Side-chain replacements in a nanobody directed at a RelE-family toxin

The starting design is a 125-residue nanobody modelled against the RelE-family toxin of a toxin-antitoxin system. Nothing here is measured in a laboratory: both the structures and the interface scores that decide each outcome are predictions.

Target sequence: MTWNVEFTDRARRDLRDILDYITYKFHEPQTAVKLVRQITKEILSLDNMPMRYRLYDNEPLKSQGLRCFPVKNYIVFYYPDESKNTVYAVRIIYGGRDIRHKLMETEPNNFKTKSPPEEC

Starting nanobody: QVQLVESGGGSVQAGGSLRLSCAASGQTSSIYAMGWFRQAPGKEREGVAALDTRSGGTYYADSVKGRFTVSLDNAKNTVYLQMNSLKPEDTALYYCAADIVFYDYYFIEELYNYWGQGTQVTVSA

Modelled complex:
């Protein structure tokens, strides 16, 4: 069964921010383009078997079904919603950052994150 | 996901006109920009025209400004490329592409997530 794959507005902003950061801070526009293209391609592959990646390690997001996988130095966070047959890519966060804090920016009343650094 | 199918290619004499169509299907509400690209024999693929599906803004390569017009029919999820005053240099395989993120870089082909199969345009002198 093939799932729909959707990017939330915040996930699209994360991708644009990654593109702009690498382009302007590191002056590497071709690297930035290649990276966001690769991240997007991996997210779109979730149309098939989206439960194949592990749940995020910490509650309450684990019990809510938040899953994650790495692409290069970034971690993709997503929810499969079986009732809508749709995967929602919700965040793309640099792995060296405080992931719990960054996830709280998405859903501040649901997030209680613990001890950095975290890995997916 | 999104499927794109181009049509309307063909052969025409210089000075003539053609209208290309790109029909989108699937998750079309996720499309934030549509672009037209072309590849002439022995050359790299290049951006021709693009449309921001939310604002209706249009963008053109310098080589086609004033001759080509891109437009959108939202009801049909179809983007058109009206090509007027065609020149032999316009001979190429024309591709339609869709950007589902909205990077605001209309002529960087690597930022487009979905591509059509292409339709051939041949302009004879």
């Amino acid at each position: 069964m093939t799932w729909n794959v959707e990017f939330t507005d915040r996930a699209r902003r994360d991708l644009r921010d990654i593109l702009d950061y690498i382009t302007y801070k590191f002056h590497e526009p071709q690297t930035a383009v290649k990276l966001v293209r690769q991240i997007t391609k991996e997210i779109l592959s979730l149309d098939n078997m989206p439960m194949r990646y592990r749940l995020y390690d910490n509650e309450p997001l684990k019990s809510q079904g938040l899953r994650c996988f790495p692409v290069k130095n970034y971690i993709v966070f997503y929810y499969p919603d079986e009732s809508k047959n749709t995967v929602y890519a919700v965040r793309i966060i640099y792995g060296g950052r405080d992931i719990r804090h960054k996830l709280m920016e998405t859903e501040p009343n649901n997030f209680k994150t613990k001890s950095p650094p975290e890995e997916c | 996901q999104v499927q794109l199918v181009e049509s309307g290619g063909g052969s025409v004499q210089a000075g003539g006109s053609l209208r290309l169509s790109c029909a989108a299907s699937g998750q079309t509400s996720s499309i934030y920009a549509m672009g037209w690209f072309r590849q002439a024999p022995g050359k790299e693929r290049e951006g021709v025209a693009a449309l921001d599906t939310r604002s209706g803004g249009t963008y053109y390569a310098d080589s086609v400004k004033g001759r080509f017009t891109v437009s959108l029919d939202n009801a049909k999820n179809t983007v058109y490329l009206q090509m007027n005053s065609l020149k032999p240099e316009d001979t190429a395989l024309y591709y339609c592409a869709a950007d589902i993120v909205f990077y605001d870089y209309y002529f960087i082909e690597e930022l487009y997530n979905y591509w059509g199969q292409g339709t051939q345009v041949t302009v004879s002198a």

Residues are numbered sequentially along each chain, not by an antibody scheme. The nanobody's CDR3 lies across a helical face of the target that includes Leu15, Leu19, Val33, Val36 and Leu44, bordered by Arg12 and Arg16. CDR1 reaches the target's strand at Asn4 and Val5, and framework residue Gln1 hydrogen-bonds to target Asp47. Each mutant carries replacements in the nanobody and is compared with the incumbent, the best design so far.

1. Tyr32Lys + Ile100Arg + Asn113Leu. Tyr32 rests against and hydrogen-bonds to target Arg12, Ile100 contacts target Phe7 and Leu44, and Asn113 grazes target Thr40 and Leu44. Predicted binding is sharply reduced. The nanobody shifts, Lys32 abandons Arg12, and Arg100 keeps only Leu44. Although salt bridges form elsewhere, added positive charge probably suits this arginine-bordered, hydrophobic surface poorly.

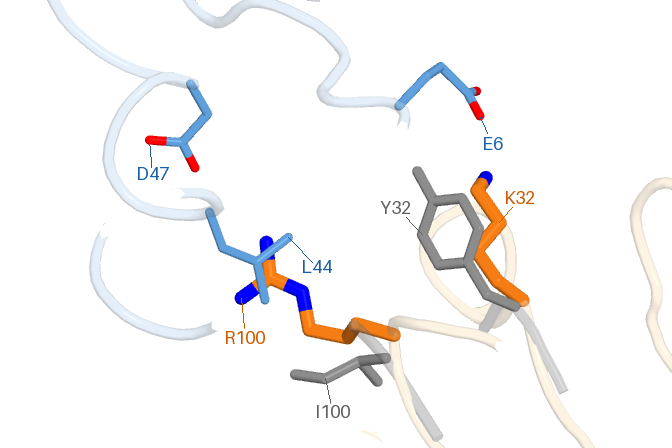
Ile100Arg and Tyr32Lys near target Glu6, Leu44 and Asp47, with the incumbent superimposed on the mutant's pose; old side chains are gray, new ones orange and target residues blue. In every panel, a dashed line is a polar contact in that particular model; the text follows the consensus of the predictions, so the two can differ.

2. Ser55Gly + Asp99Asn + Ile100Val. Of these, only Ile100 steadily touches the target, at Phe7 and Leu44. The combination is expected to enhance affinity greatly and becomes the incumbent. Val100 retains Leu44, while nanobody Tyr105 gains target Arg16 and Leu111 gains target Val36. A smaller residue may let CDR3 settle better, but no replacement can be credited individually.

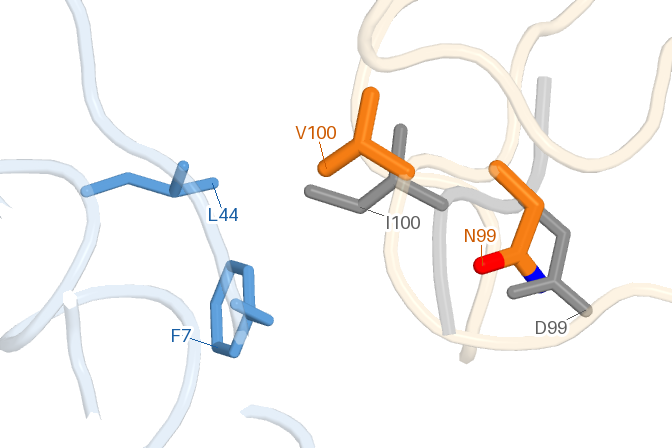
Ile100Val and Asp99Asn with target Phe7 and Leu44.

3. Val100Ile + Phe102Trp + Asn113Asp. In the incumbent, Val100 and Asn113 lean on target Leu44, and Phe102 sits against target Leu15, Arg16 and Val36. The mutant is far inferior by the score. No reliable binding arrangement emerges, so the cause is uncertain; tryptophan may be too large for the phenylalanine's site.

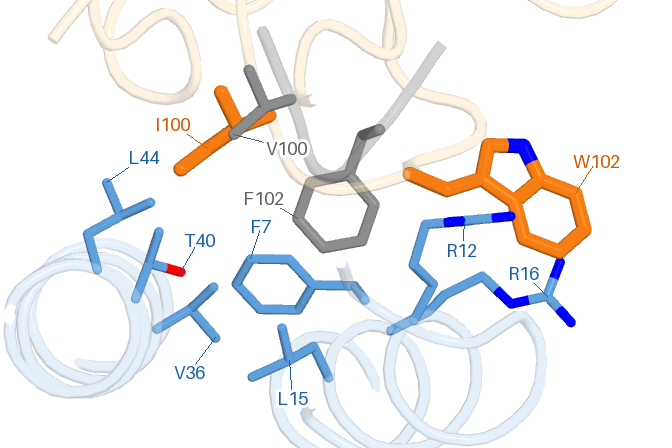
Phe102Trp and Val100Ile with target Phe7, Leu15, Arg16, Val36 and Leu44.

4. Tyr32Glu + Phe102Pro + Tyr112Trp. Tyr32 lies against target Arg12, Phe102 covers the target's Leu15 patch, and Tyr112 has no stable contact. These replacements are predicted to be very damaging, and the complex cannot be modelled with confidence. Proline would remove an aromatic contact and constrain the loop backbone.

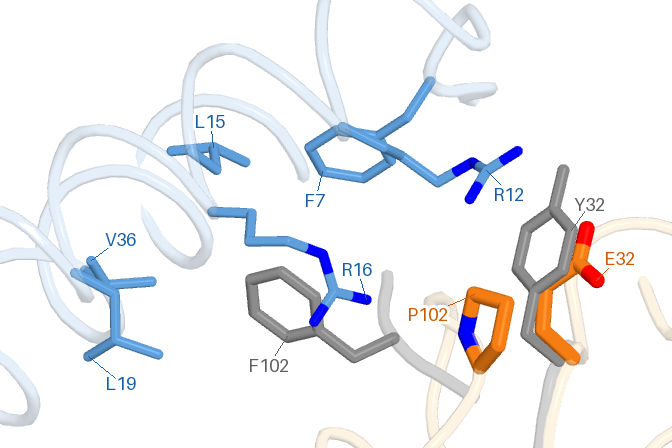
Phe102Pro and Tyr32Glu, superimposed on the incumbent's pose, near target Arg12, Leu15, Arg16 and Val36.

5. Gln27Tyr + Phe102Glu + Leu111Glu. Gln27 touches target Asn4 and hydrogen-bonds to the Val5 backbone; Phe102 and Leu111 share target Val36, with Leu111 also reaching Val33. Predicted binding falls steeply, with no dependable placement. Putting carboxylates against nonpolar side chains is plausibly costly, since they would shed water without compensation.

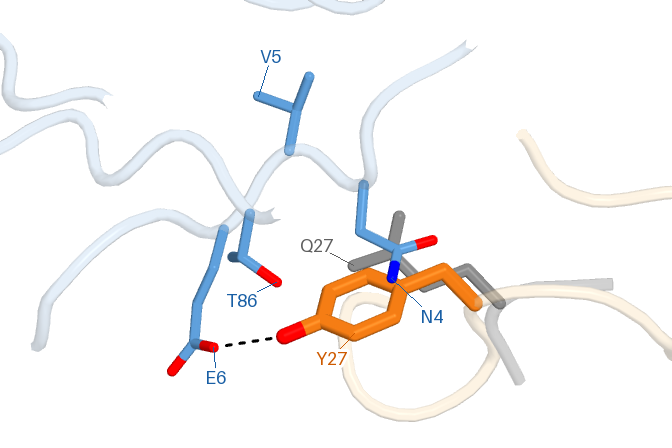
Gln27Tyr with target Asn4, Val5, Glu6 and Thr86.

6. Gln27Ile + Tyr103Glu. Gln27 holds the target strand at Asn4 and Val5, whereas Tyr103 now only brushes target Arg16. The pair is predicted to be advantageous and is carried forward. Glu103 forms a salt bridge with target Arg12. Ile27 scarcely touches Asn4, but nanobody Thr28, Ser29 and Ser30 gain hydrogen bonds to target Val5 and Glu6. Charge pairing and closer strand pairing may both contribute.

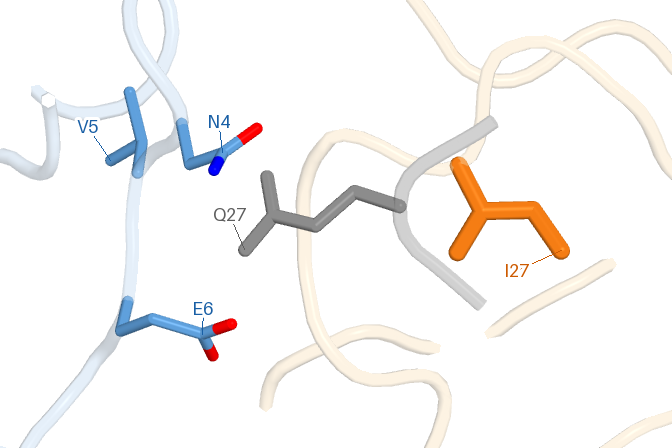
Gln27Ile with target Asn4, Val5 and Glu6.

7. Ser30Thr + Asp104Leu. Ser30 hydrogen-bonds to target Glu6, and Asp104 forms a salt bridge with target Arg16. Predicted binding is essentially unchanged, and the incumbent stays. Threonine, also bearing a hydroxyl, preserves the Glu6 bonds, while Leu104 makes no steady contact. The Arg16 bridge therefore appears dispensable.

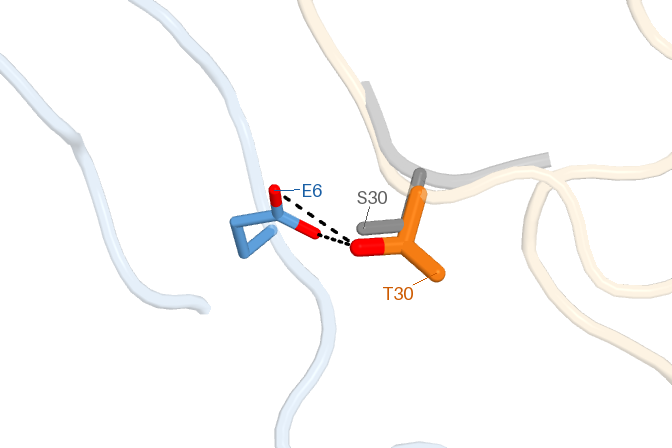
Ser30Thr with target Glu6.

8. Tyr32Glu + Glu103Tyr. Both original residues engage target Arg12, Tyr32 by packing and Glu103 by a salt bridge. By the score, the result is much inferior. Glu32 bridges to target Arg12 and Arg16, and Tyr103 contacts target Arg16, Leu19 and Val36, but nanobody Val101 loses its hold on target Phe7, Arg12 and Thr40. The new contacts apparently cannot compensate for a rearranged CDR3.

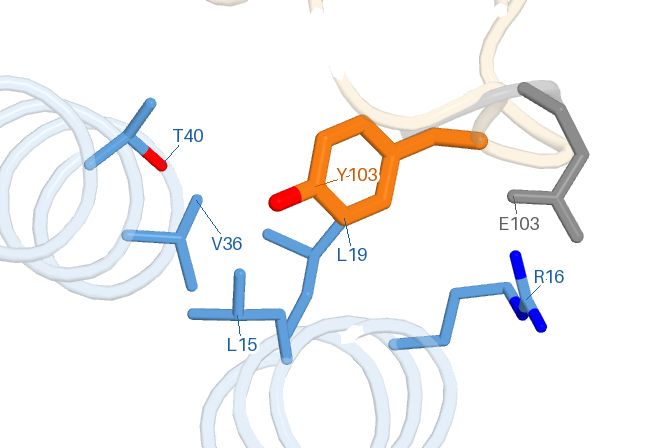
Glu103Tyr near target Leu15, Arg16, Leu19 and Val36, with the incumbent superimposed on the mutant's pose.

9. Ser29Asp + Glu103Lys. Ser29 hydrogen-bonds to the backbone of target Val5, and Glu103 pairs with target Arg12. The mutant is expected to reduce affinity severely. Neither new residue holds a contact, and the neighbouring CDR1 bonds to the strand disappear. Lysine is presumably repelled by Arg12, and aspartate lacks serine's hydroxyl donor.

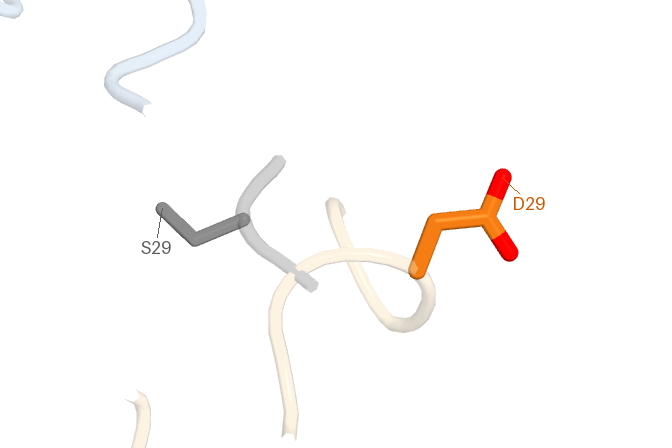
Ser29Asp, with the incumbent superimposed on the mutant's pose and no target residue near enough to draw.

10. Glu103Tyr + Asp104Arg. The original acids pair with target Arg12 and Arg16, respectively. Replacing both is predicted to be very harmful. Tyr103 finds no stable partner, Arg104 presses against the like-charged Arg16, and nanobody Tyr105 loses that arginine. Repulsion probably compounds the loss of the salt bridges.

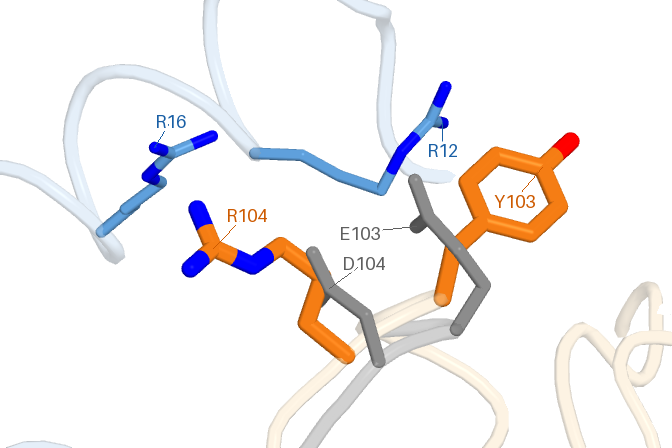
Asp104Arg and Glu103Tyr with target Arg12 and Arg16.

11. Ser29Leu + Tyr105Trp. Ser29 bonds to the target's Val5 backbone; Tyr105 contacts target Arg16 and Leu19 and hydrogen-bonds to the arginine. Predicted binding drops greatly. Trp105 keeps the packing without the hydrogen bond, while Leu29 only skims the target and adjacent backbone bonds to its strand vanish. Bulk seems a poor substitute for these hydroxyls.

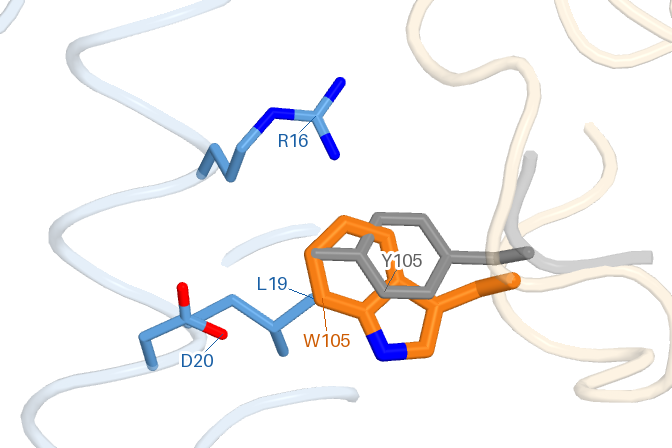
Tyr105Trp with target Arg16, Leu19 and Asp20.

12. Phe102Pro + Glu103Phe + Asn113Leu. The original residues engage the target's Leu15 patch, Arg12 and Leu44, respectively. This mutant scores far below the incumbent and yields no trustworthy complex. Moving the phenylalanine one position along apparently does not rescue Pro102, and it also removes the acid facing Arg12.

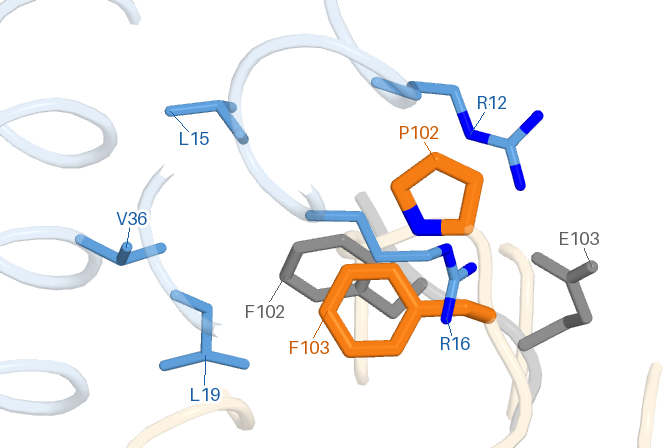
Glu103Phe and Phe102Pro, superimposed on the incumbent's pose, near target Arg12, Leu15, Arg16 and Val36.

13. Arg54Glu + Phe102Glu + Tyr105Gln. Nanobody Arg54 lies near the like-charged target Arg12, while Phe102 and Tyr105 cover target Leu15, Arg16, Leu19 and Val36. A large loss of affinity is expected, and the nanobody's position becomes indeterminate. Any relief of repulsion is probably outweighed by losing the aromatic rings.

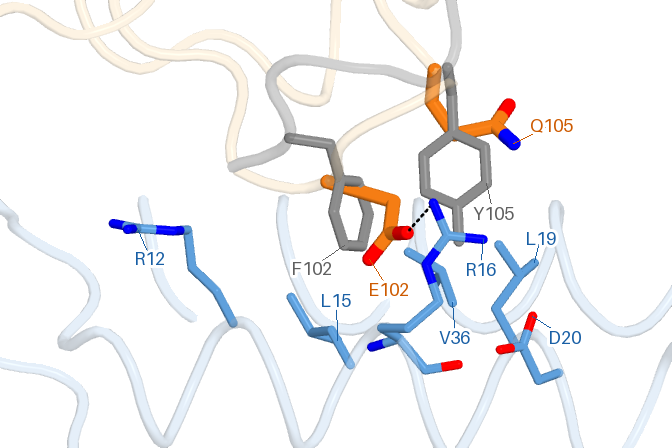
Phe102Glu and Tyr105Gln with target Leu15, Arg16, Leu19 and Val36.

14. Ser30Gly + Val100Met. Ser30 bonds to target Glu6, and Val100 touches target Leu44. Predicted binding is reduced. Met100 still reaches Leu44, but Gly30 loses contact, and nanobody Thr28 and Ser29 release target Val5. Since threonine preserves the bonds at position 30, the missing hydroxyl or glycine's flexibility may be responsible.

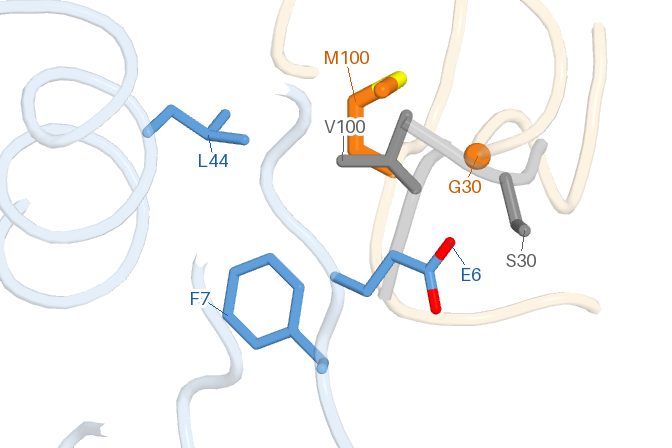
Val100Met and Ser30Gly with target Glu6, Phe7 and Leu44.

15. Asp104Leu + Tyr105Asp + Asn113Phe. Asp104 and Tyr105 engage target Arg16, Tyr105 also covers target Leu19, and Asn113 meets target Leu44. The combination is predicted to be highly damaging. Leu104 rests on Arg16 and Phe113 spreads over target Arg37, Thr40, Lys41 and Leu44, but Asp105 disengages. As Asp104Leu is tolerated in mutant 7, suspicion falls on the lost tyrosine or the bulkier residue 113.

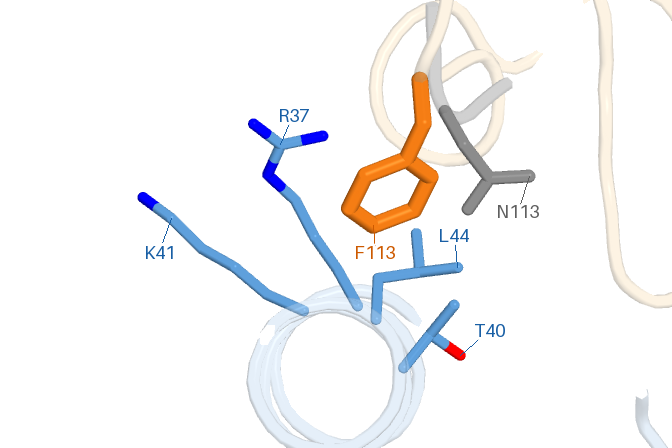
Asn113Phe with target Arg37, Thr40, Lys41 and Leu44.

16. Tyr32His + Tyr114Pro. The tyrosines lie against target Arg12 and Leu44, respectively. The mutant is inferior by the score. His32 keeps Arg12 and adds a hydrogen bond, but Pro114 loses Leu44, and CDR1 gives up bonds to the target strand. These losses likely exceed the gain.

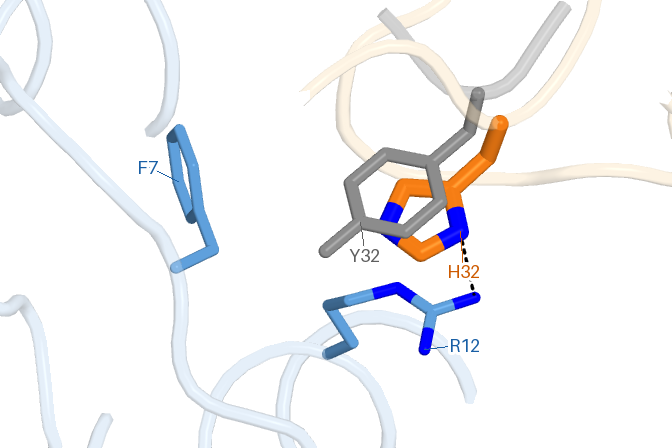
Tyr32His with target Phe7 and Arg12.

17. Tyr32Phe + Val101Trp. Tyr32 contacts target Arg12; Val101 touches target Phe7 and Thr40, and its backbone hydrogen-bonds to Arg12. The change is predicted to be strongly harmful. Phe32 retains its packing, as does Trp101, but the backbone bond, the Glu103 salt bridge and the Val100 contact with target Leu44 all disappear. The large indole probably displaces the loop.

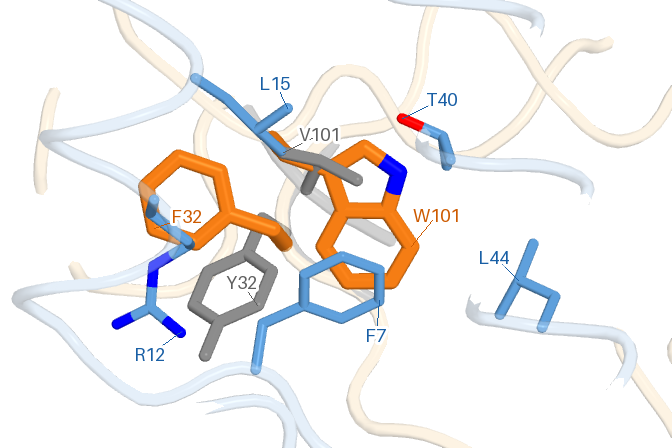
Val101Trp and Tyr32Phe with target Phe7, Arg12, Leu15, Thr40 and Leu44.

18. Ser29Ile + Tyr32Glu + Phe102Tyr. The original residues engage the target's Val5 backbone, Arg12 and Leu15 patch, respectively. Predicted binding is greatly reduced, leaving no credible model of the complex. Even an added hydroxyl may be unwelcome at position 102, although the accompanying replacements could equally explain the result.

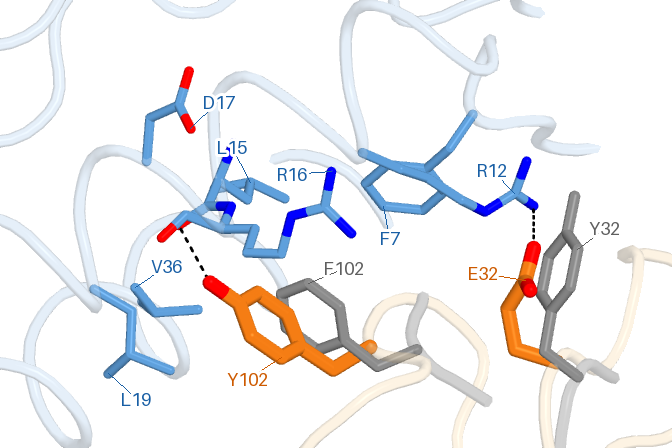
Phe102Tyr and Tyr32Glu with target Arg12, Leu15, Arg16 and Val36.

The best design is mutant 6, carrying Gln27Ile + Ser55Gly + Asp99Asn + Ile100Val + Tyr103Glu. Its interface is confidently modelled, and its predicted binding is far better than that of the starting design.

Final nanobody: QVQLVESGGGSVQAGGSLRLSCAASGITSSIYAMGWFRQAPGKEREGVAALDTRGGGTYYADSVKGRFTVSLDNAKNTVYLQMNSLKPEDTALYYCAANVVFEDYYFIEELYNYWGQGTQVTVSA

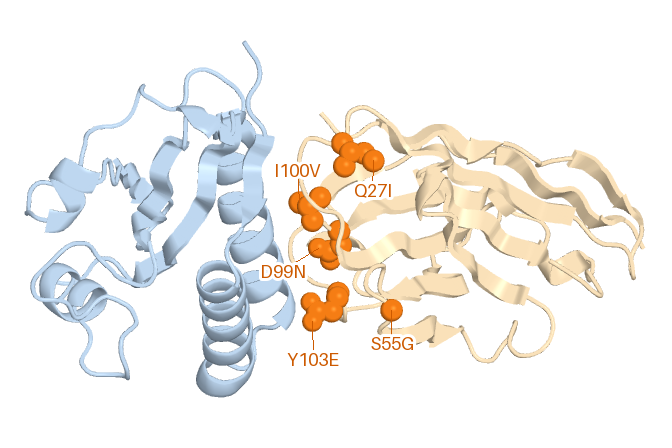
The final complex, with the target pale blue, the nanobody pale orange and side chains differing from the start as orange spheres.

Because replacements always come in combination, preferences at single positions remain inferences. The predictions favor a hydrophobic CDR3 core: compact valines at 100 and 101 against target Leu44, Phe7 and Thr40, Phe102 against target Leu15, Arg16 and Val36, Tyr105 over target Arg16 and Leu19, and Leu111 beside target Val33 and Val36. Every mutant altering Phe102 loses a dependable binding arrangement.

Around this core, the predictions favor Glu103 and Tyr32 facing target Arg12, with Ser29 and either serine or threonine at 30 bonding to the target's Val5–Glu6 strand. The acid at 104 appears optional. They disfavor positive charge near the target's arginines, acids or proline in place of hydrophobic contacts, tryptophan at 101, 102 or 105, and changes that loosen CDR1 from the strand.